Side-chain changes in a minibinder against a Cytophagales phosphohydrolase

The site on this phosphohydrolase poses a problem of mixed chemistry: a binder must cover exposed aliphatic and aromatic side chains, spread over helices and loops, while accommodating the charged groups among them. The starting design is a 66-residue minibinder that meets it with two helices. All structures and outcomes here are computed, and none is an experimental measurement.

Target sequence: MCVFQGYEILHILPVQTATNVKLITQILHKFKDNLGPDYESYHNHAQRVYHFATTLLLMRESKKVAISAAFHDLDIWVNDNMDYLNGSENLARQYLLHTDYGLLPDEIAFIINQHHKLTKIKGNIEAEAFRKADLMDLTAGKIRFNLPLSLIRDLENQYPRKGFTKMIFGKTFRHAVSHPLNPFPMIKW

Starting design: RDDDDEELERVFRFIFREFLDFILDFYRERRRRKDGDDEDDRRLVRLALRTLLFFAALFLRHLRRR

The predicted pose of the binder on its target:
Amino acid sequence: MCVFQGYEILHILPVQTATNVKLITQILHKFKDNLGPDYESYHNHAQRVYHFATTLLLMRESKKVAISAAFHDLDIWVNDNMDYLNGSENLARQYLLHTDYGLLPDEIAFIINQHHKLTKIKGNIEAEAFRKADLMDLTAGKIRFNLPLSLIRDLENQYPRKGFTKMIFGKTFRHAVSHPLNPFPMIKW
Amino acid sequence: RDDDDEELERVFRFIFREFLDFILDFYRERRRRKDGDDEDDRRLVRLALRTLLFFAALFLRHLRRR
Repeated sequence: MCVFQGYEILHILPVQTATNVKLITQILHKFKDNLGPDYESYHNHAQRVYHFATTLLLMRESKKVAISAAFHDLDIWVNDNMDYLNGSENLARQYLLHTDYGLLPDEIAFIINQHHKLTKIKGNIEAEAFRKADLMDLTAGKIRFNLPLSLIRDLENQYPRKGFTKMIFGKTFRHAVSHPLNPFPMIKW
Repeated sequence: RDDDDEELERVFRFIFREFLDFILDFYRERRRRKDGDDEDDRRLVRLALRTLLFFAALFLRHLRRR
């Protein structure tokens, strides 16, 4: 693998790792005004979910998972909407129209659409890993799918939660009270 | 019971507890600010609790279908 002075390997690995972490930040900076005071909380949540999902997939890096992480809840803030799965998919699709990553928008949209499914996603290992990763972060490691608690705590130290879980449940509560016939539109069976 | 059913129950317990805790915290904060009980706040809490129980009933129905 070290074809060229070892330096090529080191440059490829650190750049690719930093690239996808940077990509999440770059995407979310575009929505900083929408995110407002929740910017750090959501950004840090997206970063933790990205790392949990790639760990569950046994991958070092995935641009697909990074883009999914950045967009998966974003419509909560862009359209002030707790029925945010479809809107978040559309934001990701609009973003991908202006890129040439060679990624399939339907695959990212499916990951986003299904990430709040309460039951296991069959037939799509990336979507299932993402679902688990988001659940691991939402529960702050109370549910962790055989991953070590130290991983969860290390990522919380690197990307502090800033009240993410309480903020999300607060927004969900206000919606549920206002919409008794469809109180949890983001949850799927 | 398999691991998928156990996971689903743990997820449901987590969600149910977080909403219940939020409802109770909301009520306590409103009482403190208003220096006592308010009938509109009690109605809101009752509606939220009924909504949470409806969600629990849907969850139990889903388990029965599996």

Each trial mutates the working design, meaning the best binder so far, and is compared with it.

Trial 1 makes V11M, and the predicted verdict on binding is unfavorable. Binder V11, in the first helix, packs against target L135, whereas the methionine variant cannot be placed reliably. A longer, more flexible side chain may fit this spot poorly. Valine stays.

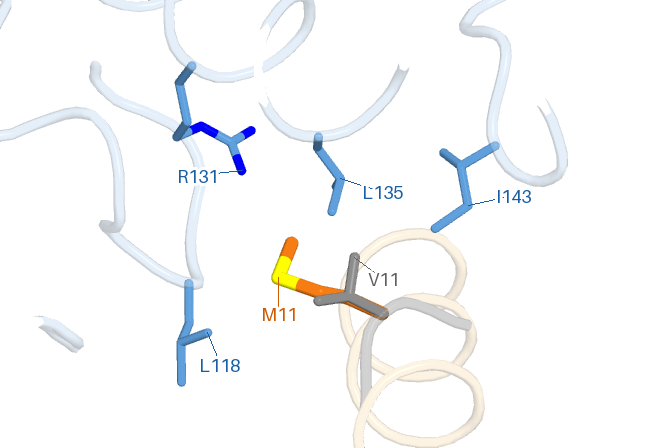
V11M beside target L118, R131, L135 and I143, with the old side chain gray, the new one orange and target residues blue. In every panel, a dashed line is a polar contact in that particular model; a bond that most other predictions lack is treated as absent in the text.

In trial 2, R10N is predicted to be binding-neutral. Arginine and asparagine both rest against target I143, suggesting that this first-helix contact needs neither length nor positive charge. The mutation is not kept.

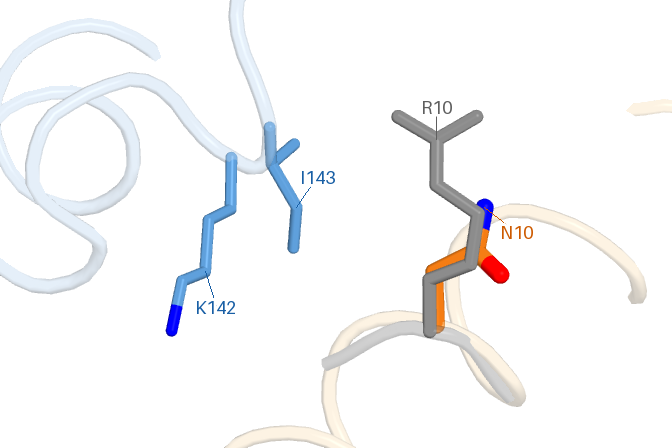
R10N with target K142 and I143.

For the V11E variant of trial 3, predicted binding weakens. Valine's contact with target L135 gives way to an uncertain pose, plausibly because a carboxylate is costly to bury against leucine. Valine again stays.

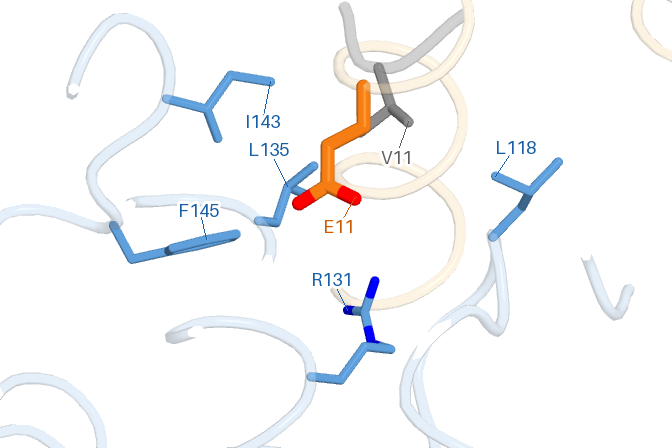
V11E laid onto the earlier design's pose, near target R131, L135 and I143.

Trial 4 pairs F22Y with T51A, and the computed verdict is strongly favorable. In the first helix, Y22 retains phenylalanine's contacts with target G170 and F173 and adds K166 and F169. In the second, A51 keeps target P183 and adds F184, while binder F54 and F55 gain target P183 and W189, respectively. The smaller alanine may let this helix settle closer, but neither mutation is tested alone. Both enter the working design.

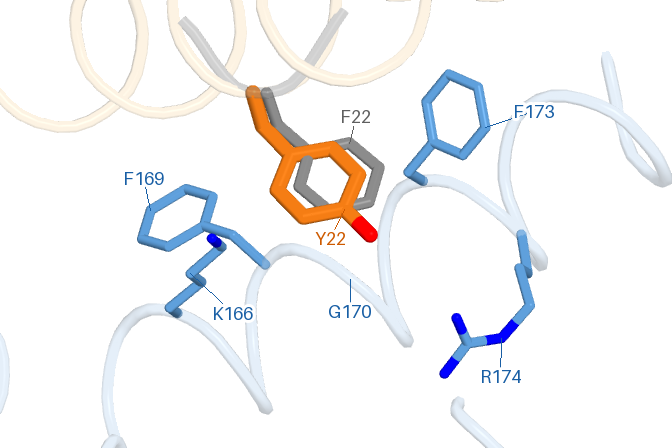
F22Y with target K166, F169, G170 and F173.

In trial 5, E7R, L8Y and L44F together are predicted to hinder binding severely. Beforehand, binder E7 forms a salt bridge with target R131 and touches F145, L8 lies on target L118 and T119, and L44 on target V177. The variant has no dependable pose. Charge reversal beside R131 or crowding by the new rings could be responsible, and the set is dropped.

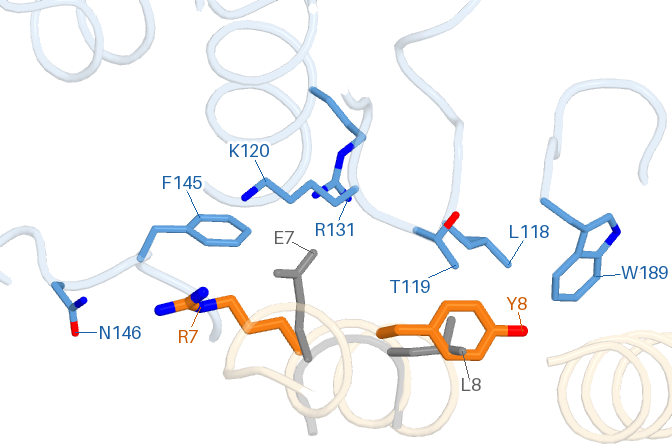
E7R and L8Y near target L118, T119, R131 and F145.

With F26V in trial 6, modelled binding weakens. Both side chains reach target F173 from the first helix, but valine presumably covers less of its ring than phenylalanine does. F26 is retained.

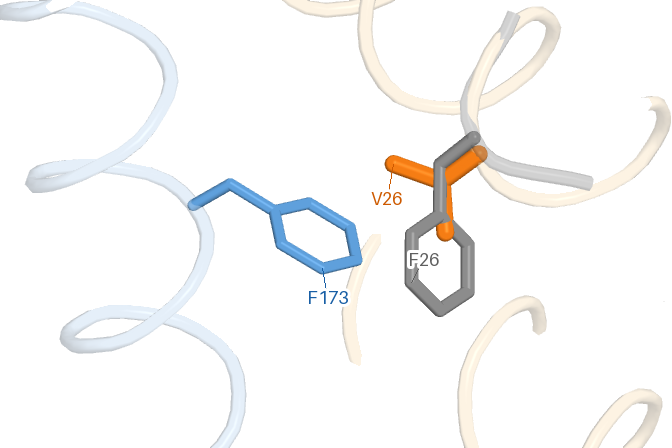
F26V with target F173.

Trial 7 combines E18L, F19R and F55Y, with a strongly unfavorable predicted verdict. Binder E18 had paired with target K142, F19 had nestled among target F169, T172, F173 and F184, and F55 had covered target L118, F184, I187 and W189. No trustworthy arrangement remains. Placing arginine among aromatic rings is a plausible cause, though the lost salt bridge and added hydroxyl may contribute. All are discarded.

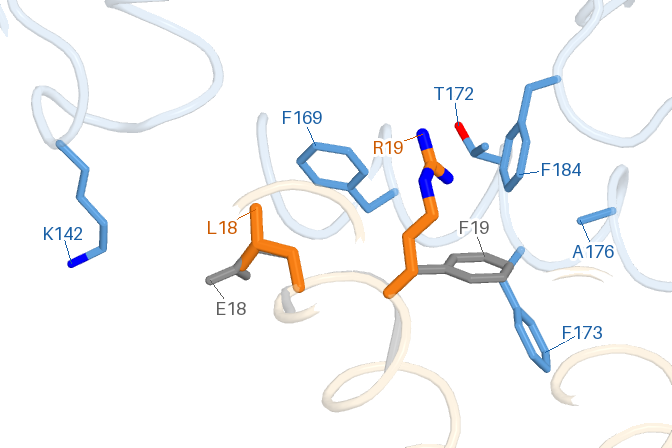
F19R and E18L with target K142, F169, T172, F173 and F184.

In trial 8, E7Q with E18I is expected to hinder binding greatly. The mutations remove the carboxylates that pair with target R131 and K142, and the binder's placement becomes uncertain. Those charges may help position the first helix, although their separate roles are unresolved. Neither mutation is kept.

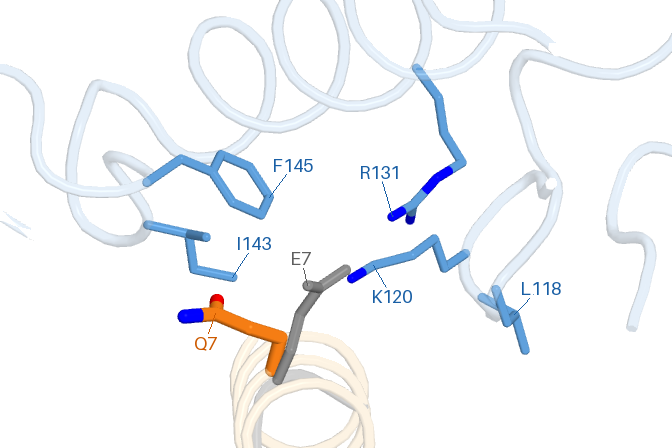
E7Q near target K120, R131 and F145.

For trial 9, with E7D, L47S and L52E, predicted binding strength holds about level. The shorter D7 only grazes target R131 and F145, and binder D4 loses a salt bridge to target K120. S47 keeps leucine's contact with target V177 and adds a hydrogen bond to its backbone, while position 52 still just brushes target F184. Gains and losses may cancel. The working design is unchanged.

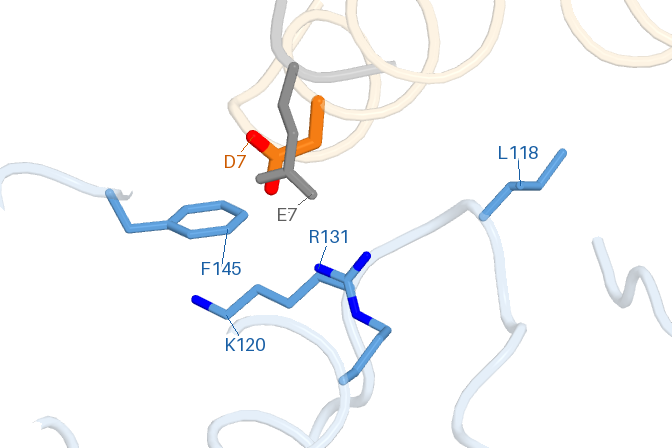
E7D near target K120, R131 and F145.

Trial 10 makes Y22E, and the modelled verdict is favorable. Glutamate preserves tyrosine's packing on target K166, F169, G170 and F173 and adds a salt bridge to K166, as does binder D25. Binder F19 trades target F169 for A176, while D4 and L47 lose packing on target K120 and V177, respectively. Charge pairing with the lysine probably outweighs these losses, and E22 is carried forward.

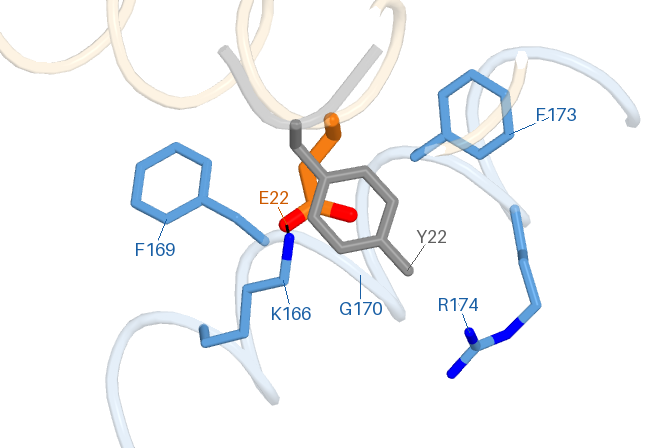
Y22E with target K166, F169, G170 and F173.

In trial 11, E7R, F19P and F26R are predicted to hinder binding heavily. They replace the partner of target R131 and two rings that lie on target F173, and no reliable pose emerges. Proline may also distort the first helix. The cause cannot be isolated, and the set is rejected.

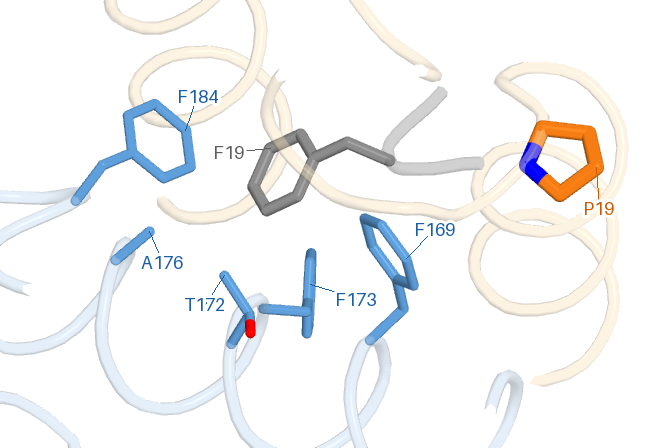
F19P laid onto the earlier design's pose, near target T172, F173, A176 and F184.

For the L52H variant of trial 12, computed binding strength falls sharply. Leucine, in the second helix, only skims target F184, and histidine has no persistent partner. Binder F55 loses target W189, and binder H62 loses target T119. The contacts at position 52 do not explain so large a drop, especially as glutamate was tolerated there in trial 9. Leucine stays.

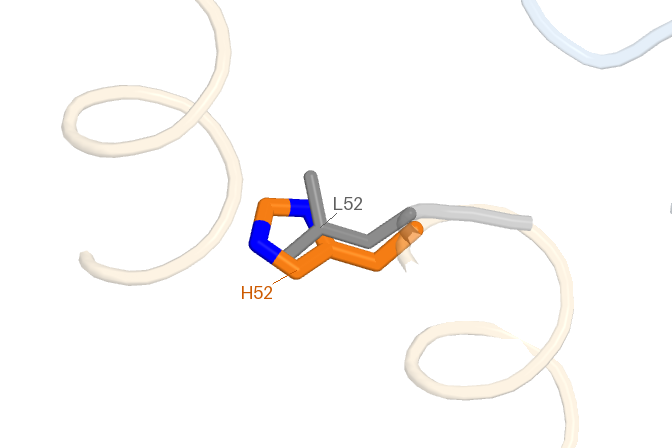
L52H, with no target residue close enough to be drawn.

Trial 13 brings V11I, L47I and L58G, and the predicted verdict is favorable. I11 keeps target L135 and adds I143. I47 packs against target V177 and P180, which leucine had only grazed, while G58 largely gives up leucine's contact with target W189. Binder D4 regains target K120, and binder E7 comes near the like-charged target E128. Isoleucine may suit position 11 by extending valine's branched, nonpolar shape, unlike methionine or glutamate, but credit belongs to the set. All three are adopted.

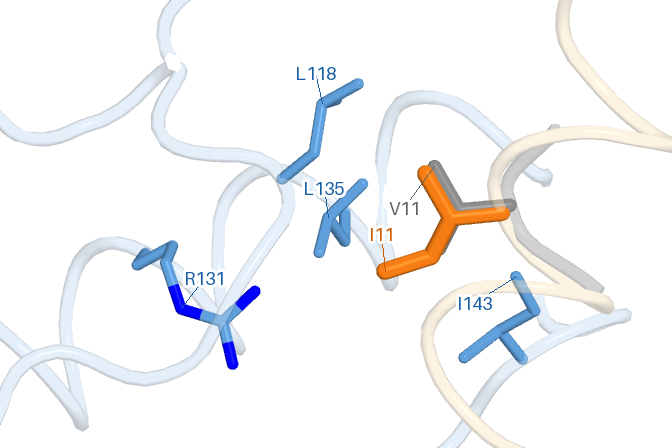
V11I with target L118, R131, L135 and I143.

In trial 14, E18S, H62L and R66Q are together predicted to be binding-neutral. S18 still meets target F169, L62 adds target L118 to histidine's contacts with T119 and W189, and the terminal Q66 brushes target T119 where arginine had no steady partner. Binder F55 loses target L118 and binder F59 loses target W189, so packing seems merely redistributed. None is kept.

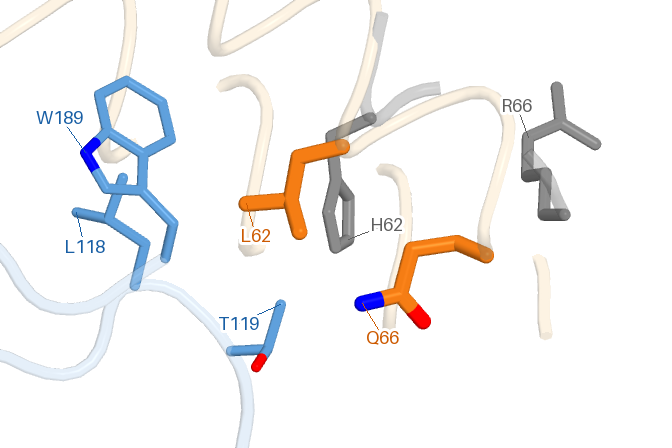
H62L and R66Q with target L118, T119 and W189.

With F54Q in trial 15, expected binding strength is essentially unchanged. By now this second-helix position makes no lasting target contact with either side chain, which probably explains the tolerance. F54 remains.

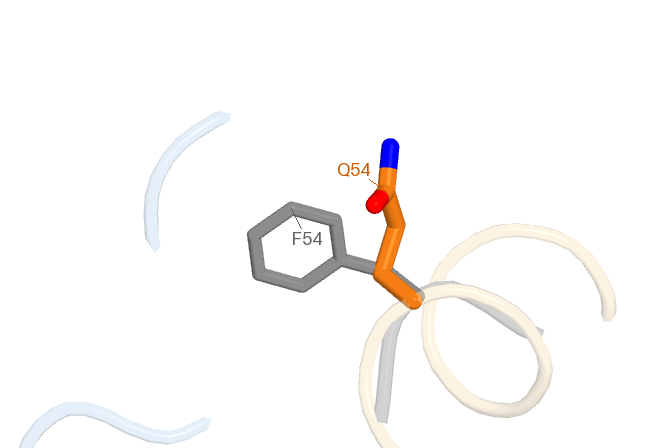
F54Q, with no target residue close enough to be drawn.

Trial 16 combines E7F, F14S and G58I, and the computed verdict is strongly unfavorable. The mutations remove the salt bridge to target R131, strip away a ring resting on target L138, T139, K142 and F169, and add bulk near target W189. The complex can no longer be modelled with confidence. Any of these could contribute, and all are dropped.

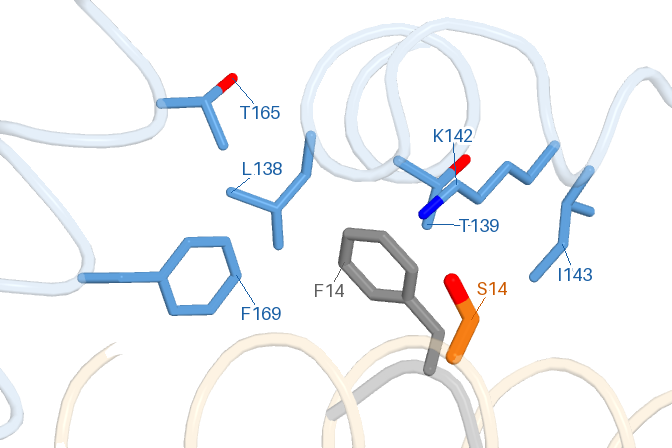
F14S with target L138, T139, K142 and F169.

The best design overall comes from trial 13 and carries V11I, F22E, L47I, T51A and L58G. It is predicted to bind far better than the starting design, with a confidently modelled interface.

Final design: RDDDDEELERIFRFIFREFLDEILDFYRERRRRKDGDDEDDRRLVRIALRALLFFAAGFLRHLRRR

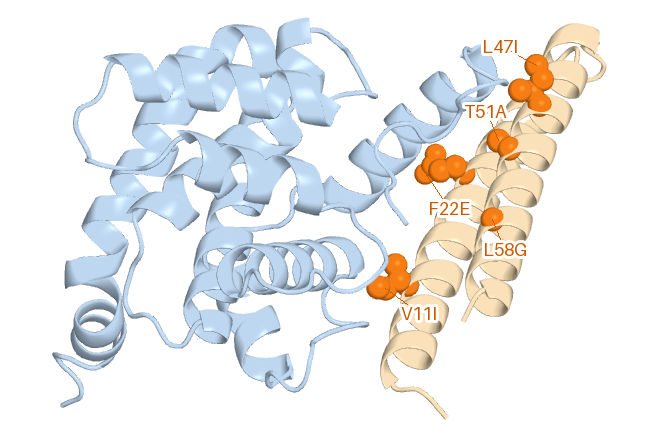
The final complex, with the target pale blue, the binder pale orange and side chains that differ from the start as orange spheres.

The predictions favor a nonpolar core with complementary charges around it. On the binder's first helix, position 11 suits valine or isoleucine against target L135, and position 26 prefers phenylalanine to valine against target F173. Binder F14 covers target L138, T139 and F169, and binder F19 covers target F173 and F184, though neither ring is changed alone. Acidic binder residues face the target's bases: D4 at K120, E7 at R131, and E22 and D25 at K166, with the clearest evidence for E22.

On the second helix, the favored design places I47 against target V177 and P180, a small A51 against target P183 and F184, and F55 and F59 against target W189. Binder positions 10 and 54 tolerate neutral polar replacements. The predictions disfavor methionine or glutamate at 11, valine at 26 and histidine at 52. They also disfavor every combination that removes the acid at 7 or the ring at 14 or 19, although the individual costs remain unknown.